# A minibinder against an edge strand of a leucine-rich repeat kinase

A loop proline near the start of the target chain marked this site, offering its nonpolar ring beside a patch of leucines and a short strand. The target was a segment of a putative leucine-rich repeat receptor-like protein kinase from rosids.

Target sequence: MLTGPIPAGISRLKNLSLLSVDRNQLSAGIPDFFSSFTDLRVLRLSHNKFFGKIPKSISSLAPNLAYLELGHNSLAGQVPDFLGNFTALDTLDLSWNQFSGIVPKTFAKLTKIFNLDLSHNSLVDPFPEMFVKGIDSLDL

Starting binder sequence: MREYFLVDRDGELVPITEAEARAIADADPDEDDRMVVVYDRDPDGRVTAVNIYPGFDLRRVRR

Folding the sequences together gives this model.
């Protein structure tokens, strides 16, 4: 049973610091149940078959999230502006998806970002110049 | 403390043993591809990490 959604019972784990389901065959949309995970530091959903948009409840993770890895899925829509509020973020991987539009200007606020990978999407120019000066690993 | 579960057809977690989880991890994926959900608890008993096999390497986490 390698397919289907993330098990719904996980939403009740209020003290979760790490959720990793990467490299599975999970499908459906990313569930919109992240508002209760106030301590989450690591979210890995990479290499699955998730589709749709990044759900709005992900914005609740901004204070503490250090690793957001959503690469190699079928996610679509625009990269949300609220990701610029993730000031603790070390790694943002949105690669190999179907994201469109621009890179949000709010990404200039990602002062701790070390790895940023937006490659293999349908993003367009321009990319904020001030952001690229501080990044060790940037892939567009 | 680590706990292991299967997911039943209703989406509910069904406890299994570590030995059962490792047997699934060692099986040919074409023969046994069941999802194993792994909970890690802190000393206060709170679940702080969730990982899902087969993407999750049960042998590495054991270290």
């Amino acid at each position: 049973m390698l397919t289907g959604p993330i098990p719904a019972g996980i939403s009740r784990l209020k003290n979760l610091s790490l959720l990793s389901v990467d490299r599975n065959q999970l499908s459906a949309g990313i569930p919109d149940f992240f508002s209760s995970f106030t301590d989450l530091r690591v979210l890995r959903l990479s290499h699955n078959k998730f589709f749709g948009k990044i759900p709005k409840s992900i914005s609740s993770l901004a204070p503490n999230l250090a690793y957001l890895e959503l690469g190699h899925n079928s996610l679509a829509g625009q990269v949300p502006d609220f990701l610029g509020n993730f000031t603790a973020l070390d790694t943002l991987d949105l690669s190999w998806n179907q994201f469109s539009g621009i890179v949000p200007k709010t990404f200039a606020k990602l002062t701790k970002i070390f790895n940023l990978d937006l490659s293999h999407n349908s993003l367009v120019d321009p990319f904020p110049e001030m952001f690229v000066k501080g990044i060790d690993s940037l892939d567009l | 403390m680590r706990e292991y579960f299967l997911v039943d057809r209703d989406g509910e977690l069904v406890p299994i043993t570590e030995a059962e989880a490792r047997a699934i991890a060692d099986a040919d994926p074409d023969e046994d591809d069941r999802m194993v959900v792994v909970y890690d608890r802190d000393p206060d008993g709170r679940v702080t990490a969730v990982n899902i096999y087969p993407g999750f390497d049960l042998r590495r986490v054991r270290r």

All structures and binding effects described here, however plausible, were computed rather than measured.

The 63-residue minibinder paired its fourth strand with the target, with Thr48, Val50 and Ile52 making backbone hydrogen bonds along target Ser17, Leu18 and Ser20. Binder Leu13 and Met35 rested on the proline, target Pro7. Each variant was made from the current lead, meaning the best design up to that point, and compared with it. All mutations were in the binder.

## The paired strand and its flanks

D33S/I52Q changed two separate contact points. Binder Asp33 had hydrogen-bonded to the backbone of target Met1 and touched Leu2, while binder Ile52 had lain against target Val21 and bonded through its backbone to Ser20 and Asn24. The pair was predicted to weaken binding greatly, and no reliable bound arrangement emerged. A polar glutamine may have suited Val21 poorly, although losing the aspartate could also have mattered.

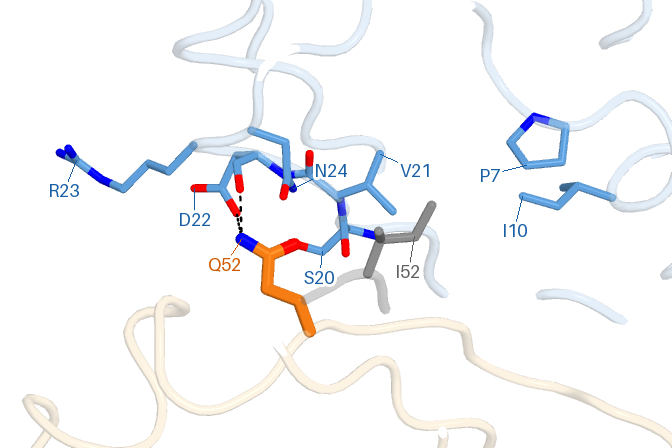
I52Q near target Ser20, Val21 and Asn24, with the old side chain in gray, the new one in orange and target residues in blue. The close-ups each come from a single predicted structure, whose polar contacts are dashed; some don't hold up in repeat predictions, and the text doesn't count them.

In D8W/Y39F/V47Y, binder Tyr39 and Val47 had both leaned on target Leu13, and binder Asp8 had grazed target Met1. The predicted effect was strongly negative, with the binder's placement left uncertain. A tyrosine at 47 may have crowded the target leucine, but the three mutations were not tested separately.

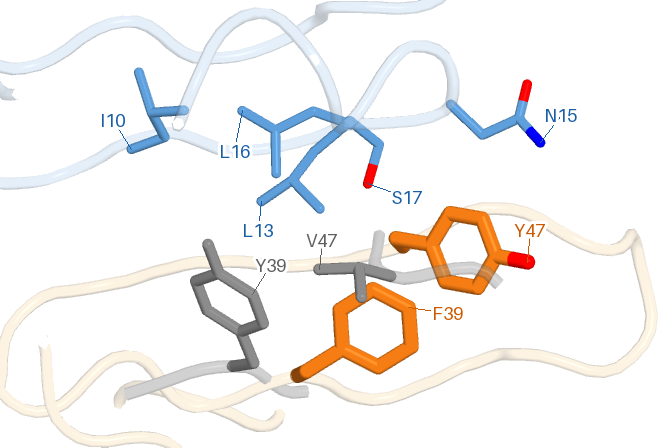
V47Y and Y39F beside target Ile10, Leu13 and Asn15.

V37H/N51H/F56L altered peripheral residues. Binder Val37 had brushed target Pro7, binder Asn51 had just reached target Leu18 and Ser20, and binder Phe56 had made no lasting contact. Together the mutations were predicted to weaken binding sharply, and they gave no dependable complex. Such faint contacts did not explain the loss.

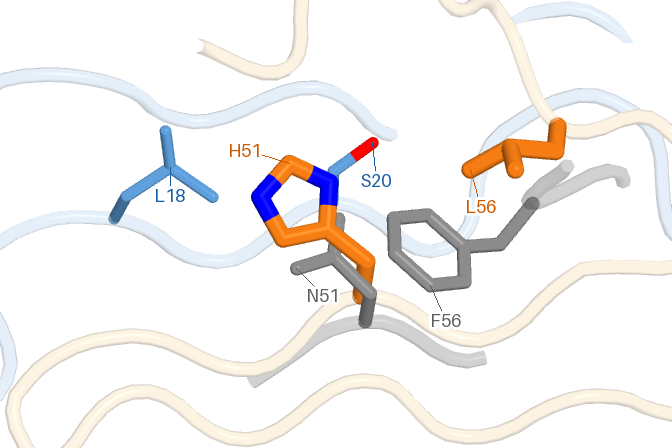
N51H and F56L with target Leu18 and Ser20.

## The strand opposite target Leu18 and Leu19

R34K/A49F replaced binder Arg34, which had skimmed target Leu2, and binder Ala49, which had sat against target Leu18. The predicted effect was negative. The variant could not be placed with confidence, perhaps because the phenyl ring was awkward beside Leu18, though the lysine may have contributed.

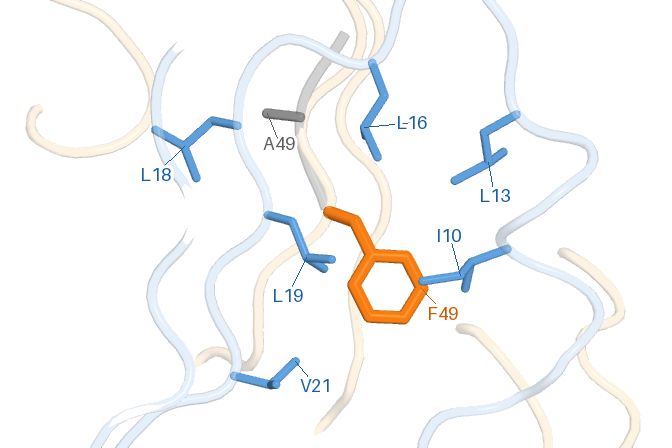
A49F near target Leu16, Leu18 and Leu19.

A49V changed only the alanine facing target Leu18. It was predicted to weaken binding greatly, and no clear binding mode remained. Valine normally suits both strands and leucine neighbors, so the cause was not obvious. Its branching close to the backbone may have fitted poorly here.

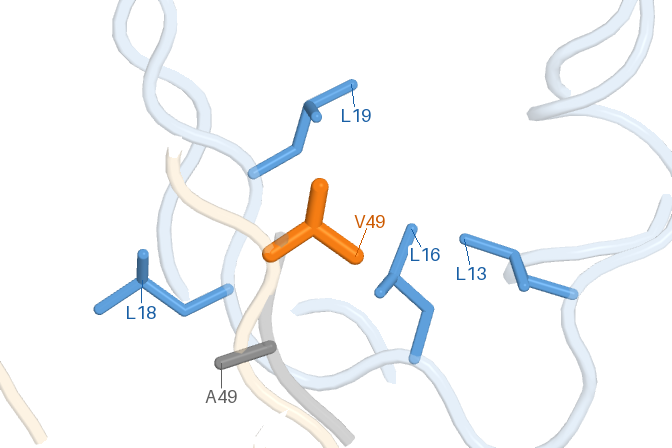
A49V beside target Leu16, Leu18 and Leu19.

R34K/V50A/P54Q combined the arginine mutation near target Leu2 with two in the strand. Binder Val50 had nestled among target Ile10, Leu16 and Leu19, and binder Pro54 had met target Asn24. The combination had a negative predicted effect and no well-defined docking position. Trimming valine to alanine plausibly left a gap in the hydrophobic patch, though that change was not isolated.

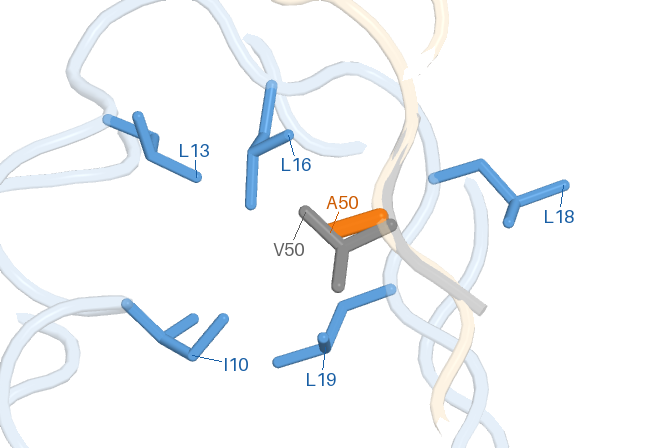
V50A facing target Ile10, Leu16 and Leu19.

A49E put a glutamate in place of the alanine next to target Leu18. This mutation was predicted to strengthen binding, and the variant became the current lead. Binder Glu49 touched the same leucine and gained no new partner, so the contacts alone did not account for the benefit. Possibly its methylene groups covered the leucine while its charge stayed in water.

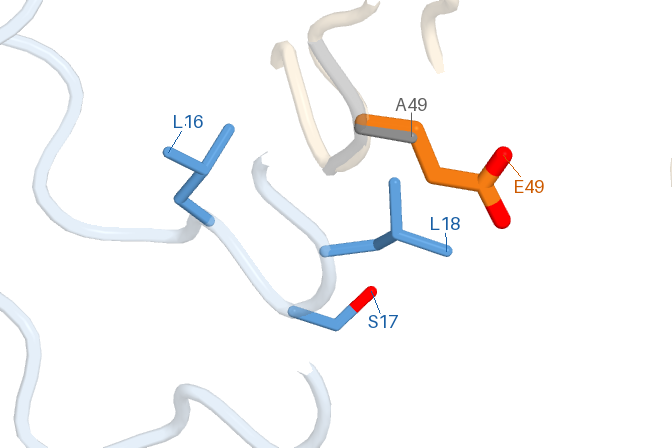
A49E alongside target Leu16, Ser17 and Leu18.

## The surface around target Val21 and Leu26

D33E/E49R/I52L altered binder Asp33 at target Met1, binder Glu49 at target Leu18 and binder Ile52 at target Val21. The predicted effect was large and negative, and the complex was no longer well defined. Reversing the charge at 49 was one possible cause, but the longer acid at 33 or the shifted branch at 52 could equally have been responsible.

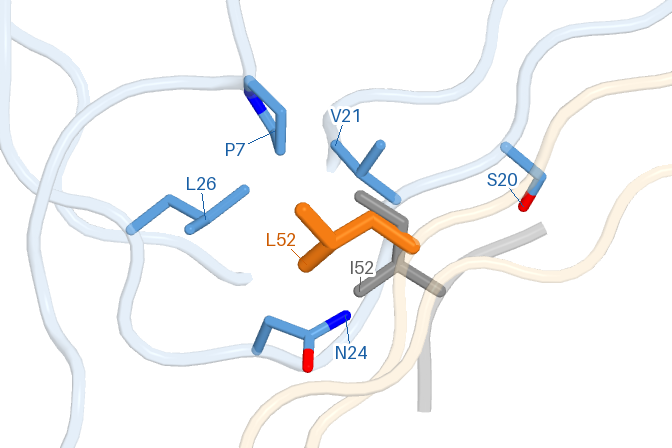
I52L, superposed on the earlier design's pose, near target Pro7, Val21 and Leu26.

Before G11N/T48V/I52F, binder Gly11 had only grazed target Pro7, binder Thr48 had paired with target Ser17 and Leu18, and the side chain of binder Ile52 had met target Val21. The predicted effect was positive, and all three mutations joined Glu49 in the current lead.

Binder Phe52 reached target Pro7, Ile10 and Leu26 as well as Val21, and binder Asn11 lay against target Pro5 and Pro7. The backbone bonds at binder positions 48 and 52 persisted. Nearby, binder Met35 picked up target Asn24, and contact with target Ile10 passed from binder Val50 to Tyr39. The aromatic ring probably covered the nonpolar surface more fully than isoleucine had, although the gain belonged to the three mutations together.

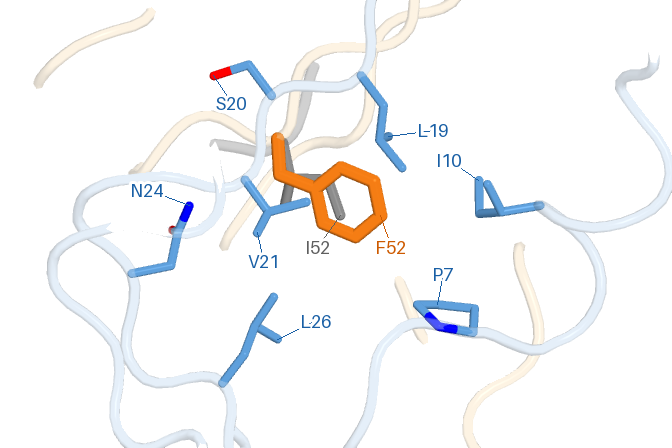
I52F among target Pro7, Ile10, Val21 and Leu26.

V48N/F52V replaced binder Val48, paired with target Ser17 and Leu18, and the ring that spanned target Pro7, Ile10, Val21 and Leu26. It was predicted to weaken binding severely and yielded no trustworthy arrangement. Valine was probably too short to bridge that surface, and asparagine generally favors strands less than valine does.

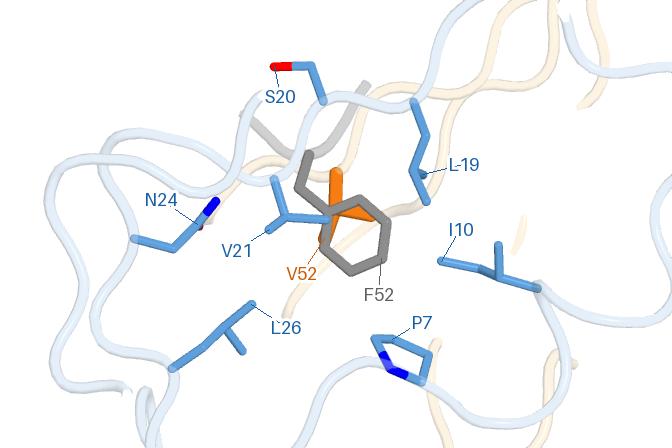
F52V with target Pro7, Ile10, Val21 and Leu26.

D33E/M35A involved binder Asp33, by then only just in reach of target Met1, and binder Met35, which had covered target Asn24 and Leu26. A strongly negative effect was predicted, with no settled position for the binder. Losing methionine's long nonpolar chain was a likely reason, though D33E had also appeared in an earlier unfavorable variant.

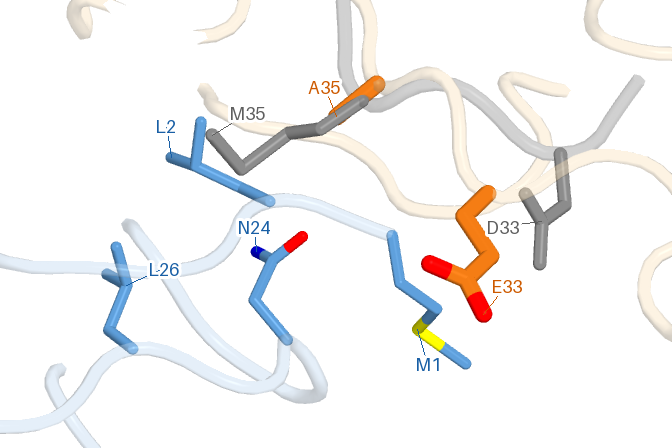
M35A and D33E near target Met1, Leu2, Asn24 and Leu26.

## The center and ends of the paired strand

V50I added one carbon to the binder side chain that sat against target Leu16 and Leu19, at a position whose backbone bonded to target Leu18 and Ser20. The mutation was predicted to weaken binding greatly, and no reliable complex was found. The space probably fitted valine closely, so that extra bulk pushed the paired strands apart.

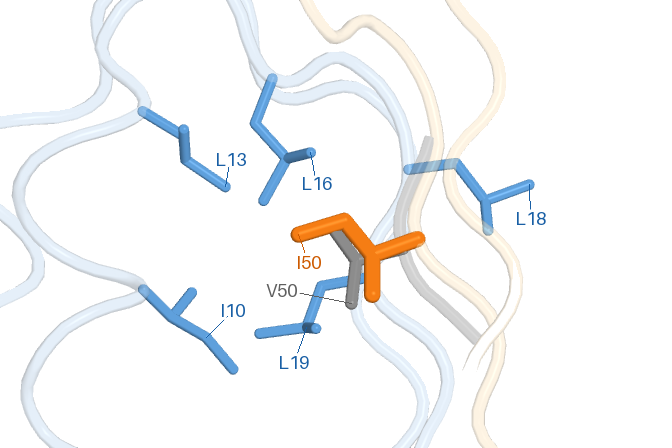
V50I facing target Ile10, Leu16 and Leu19.

R46L/V50Y/F52M changed binder Arg46, which had rested on target Asn15, along with the valine at target Leu16 and Leu19 and the phenylalanine over target Val21 and its neighbors. The predicted effect was heavily negative, leaving the binding mode unresolved. Tyrosine seemed unlikely to fit where isoleucine had not, and methionine lacked the ring's broad face, but their shares could not be separated.

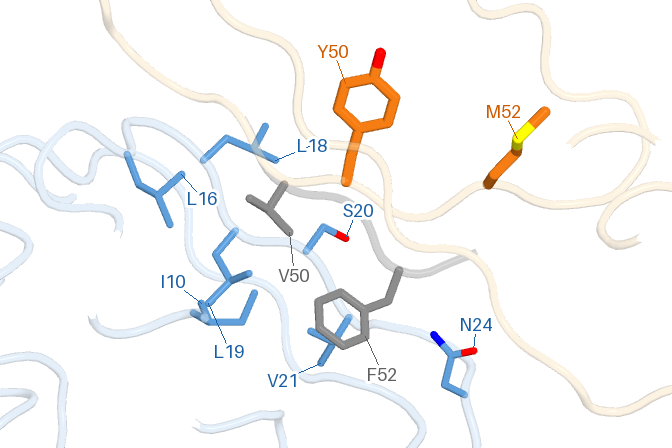
F52M and V50Y, superposed on the earlier design's pose, near target Leu16, Leu19 and Val21.

R46Y/Y53N flanked the paired stretch, where binder Arg46 had touched target Asn15 and binder Tyr53 had brushed target Asn24. These mutations were predicted to weaken binding by a wide margin, and the binder had no convincing placement. The modest contacts did not explain so large a loss, and either residue may have supported the binder's own fold.

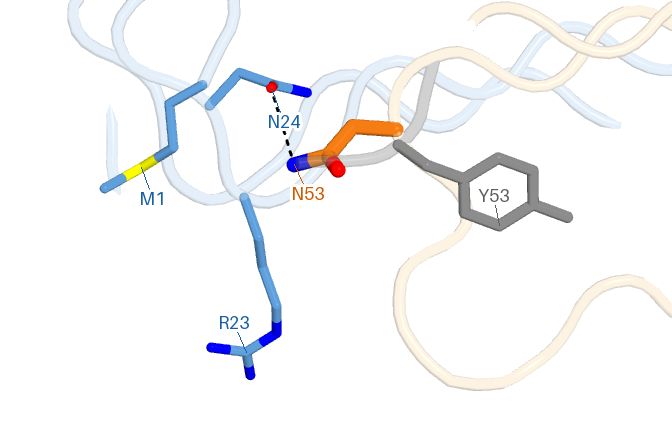
Y53N near target Met1, Arg23 and Asn24.

In V48P/E49V, binder Val48 had made backbone bonds to target Ser17 and Leu18, and binder Glu49 had lain on that leucine. The predicted effect was very unfavorable, with no dependable bound structure. Proline lacks a backbone amide hydrogen and probably disrupted the pairing, while valine at 49 had already fared badly on its own.

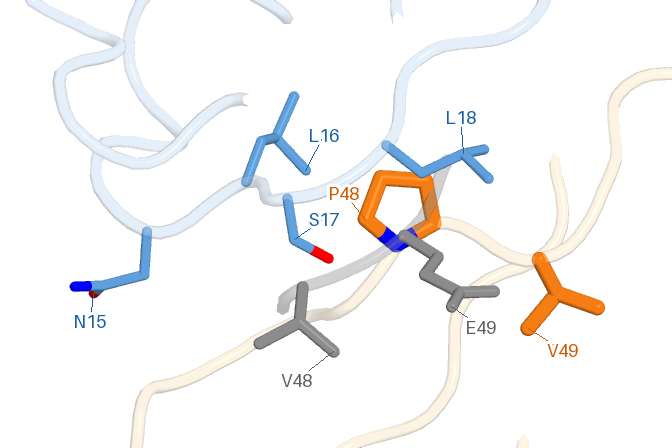
V48P and E49V, superposed on the earlier design's pose, beside target Ser17 and Leu18.

## The rim and outer loops

A27S/N51H changed binder Ala27, a loop residue with no regular target partner, and binder Asn51, which had skimmed target Leu18 and Ser20. The pair was predicted to strengthen binding, and both mutations were carried into the current lead. Binder His51 settled against target Leu18, whereas binder Ser27 still made no steady contact. The imidazole ring may have covered more of the leucine, but it was never tested alone and had also been part of the unfavorable V37H/N51H/F56L.

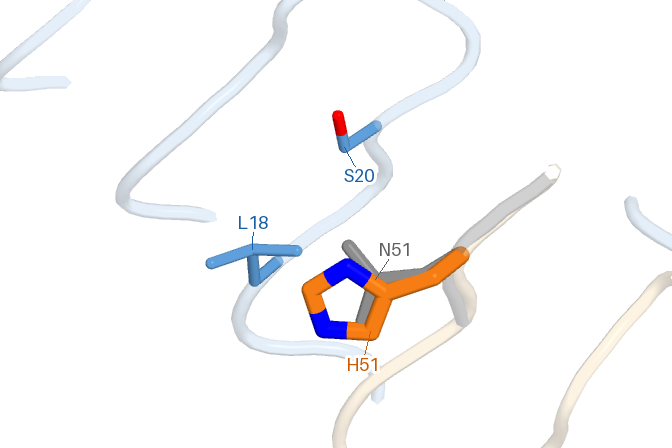
N51H beside target Leu18 and Ser20.

I16L/E31D made conservative changes at two binder loop residues, neither in sustained contact with the target. The predicted effect was strongly negative. The new residues also stayed off the target, but the interface shifted: binder Met35 left target Leu26, binder Pro54 left target Asn24, and binder Phe52 lost its backbone bond to Asn24 while gaining target Leu2. The loops may have helped position the binding face indirectly.

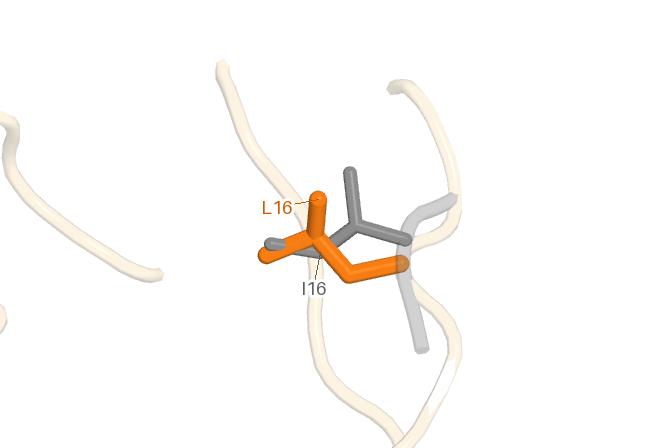
I16L in the binder, with no target residue close enough to be drawn.

## Target Pro7 and the leucine patch

N11D/L13A/V50I altered binder Asn11, which had hydrogen-bonded to the backbone of target Pro5 and touched Pro5 and Pro7. It also changed binder Leu13 on target Pro7 and binder Val50 at target Leu16 and Leu19. The set was predicted to weaken binding sharply and gave no clear docking position. V50I alone had been damaging enough to account for this, so little could be inferred about the other two.

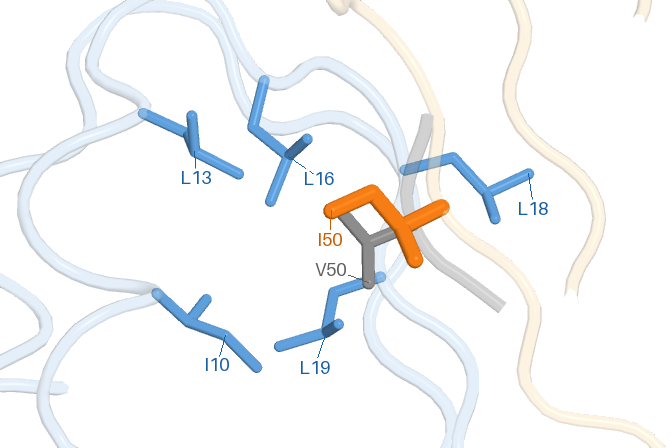
V50I with target Leu13, Leu16 and Leu19.

R46N/V50E/F52L replaced the binder's arginine at target Asn15, its valine at target Leu16 and Leu19, and its ring across target Pro7, Ile10, Val21 and Leu26. A large negative effect was predicted, and the binder could not be reliably positioned. Burying a carboxylate among leucines was probably costly, and the smaller side chain at 52 may have added to the loss.

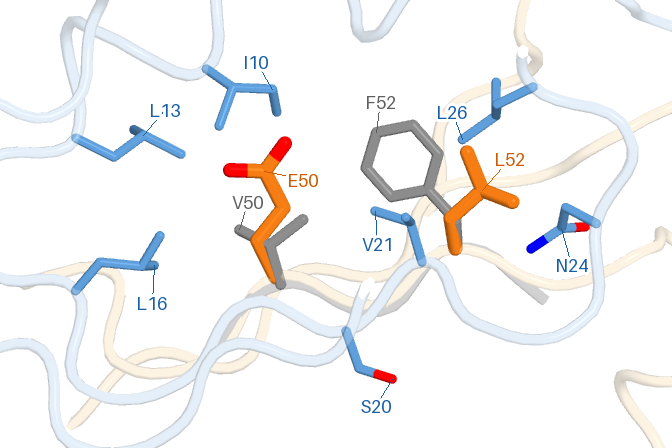
F52L and V50E, superposed on the earlier design's pose, near target Ile10, Leu16 and Val21.

## The whole interface

The best design overall carried G11N/A27S/T48V/A49E/N51H/I52F, a set predicted to strengthen binding greatly relative to the start. Its interface was modelled with confidence.

Final binder sequence: MREYFLVDRDNELVPITEAEARAIADSDPDEDDRMVVVYDRDPDGRVVEVHFYPGFDLRRVRR

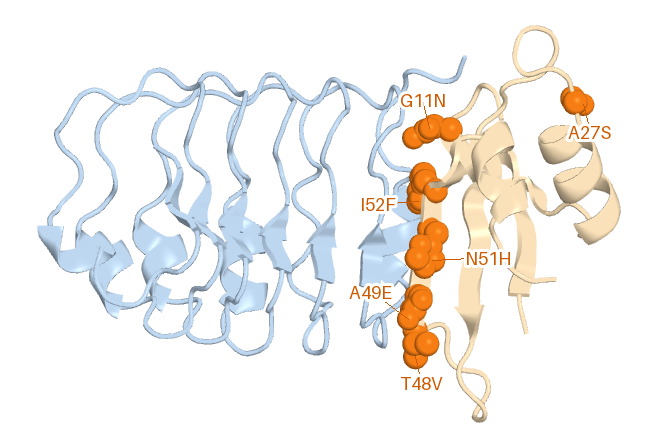
The final complex, with the target in pale blue, the binder in pale orange and side chains that differ from the start as orange spheres.

The predictions favored a binder strand whose backbone at positions 48, 50 and 52 paired with target Ser17, Leu18 and Ser20. Toward the hydrophobic patch, they favored valine at 50 against target Leu16 and Leu19, and phenylalanine at 52 across target Pro7, Ile10, Val21 and Leu26. On the strand's other face, glutamate at 49 and histidine at 51 accompanied target Leu18. Of the retained mutations, only the glutamate was tested alone.

Around the strand, the favored design held target Pro7 with binder Val7, Asn11 and Leu13. Binder Met35 supplied a long nonpolar chain for target Leu26, binder Tyr39 and Val47 covered target Leu13, and binder Arg46 lay against target Asn15.

The clearest things to avoid were isoleucine at binder position 50 and valine at 49. With less certainty, combined mutations argued against any other change of size or charge at 50, non-aromatic residues at 52, proline or asparagine at 48, and shortening Met35. Even conservative changes in loops away from the target carried a large predicted cost in one variant.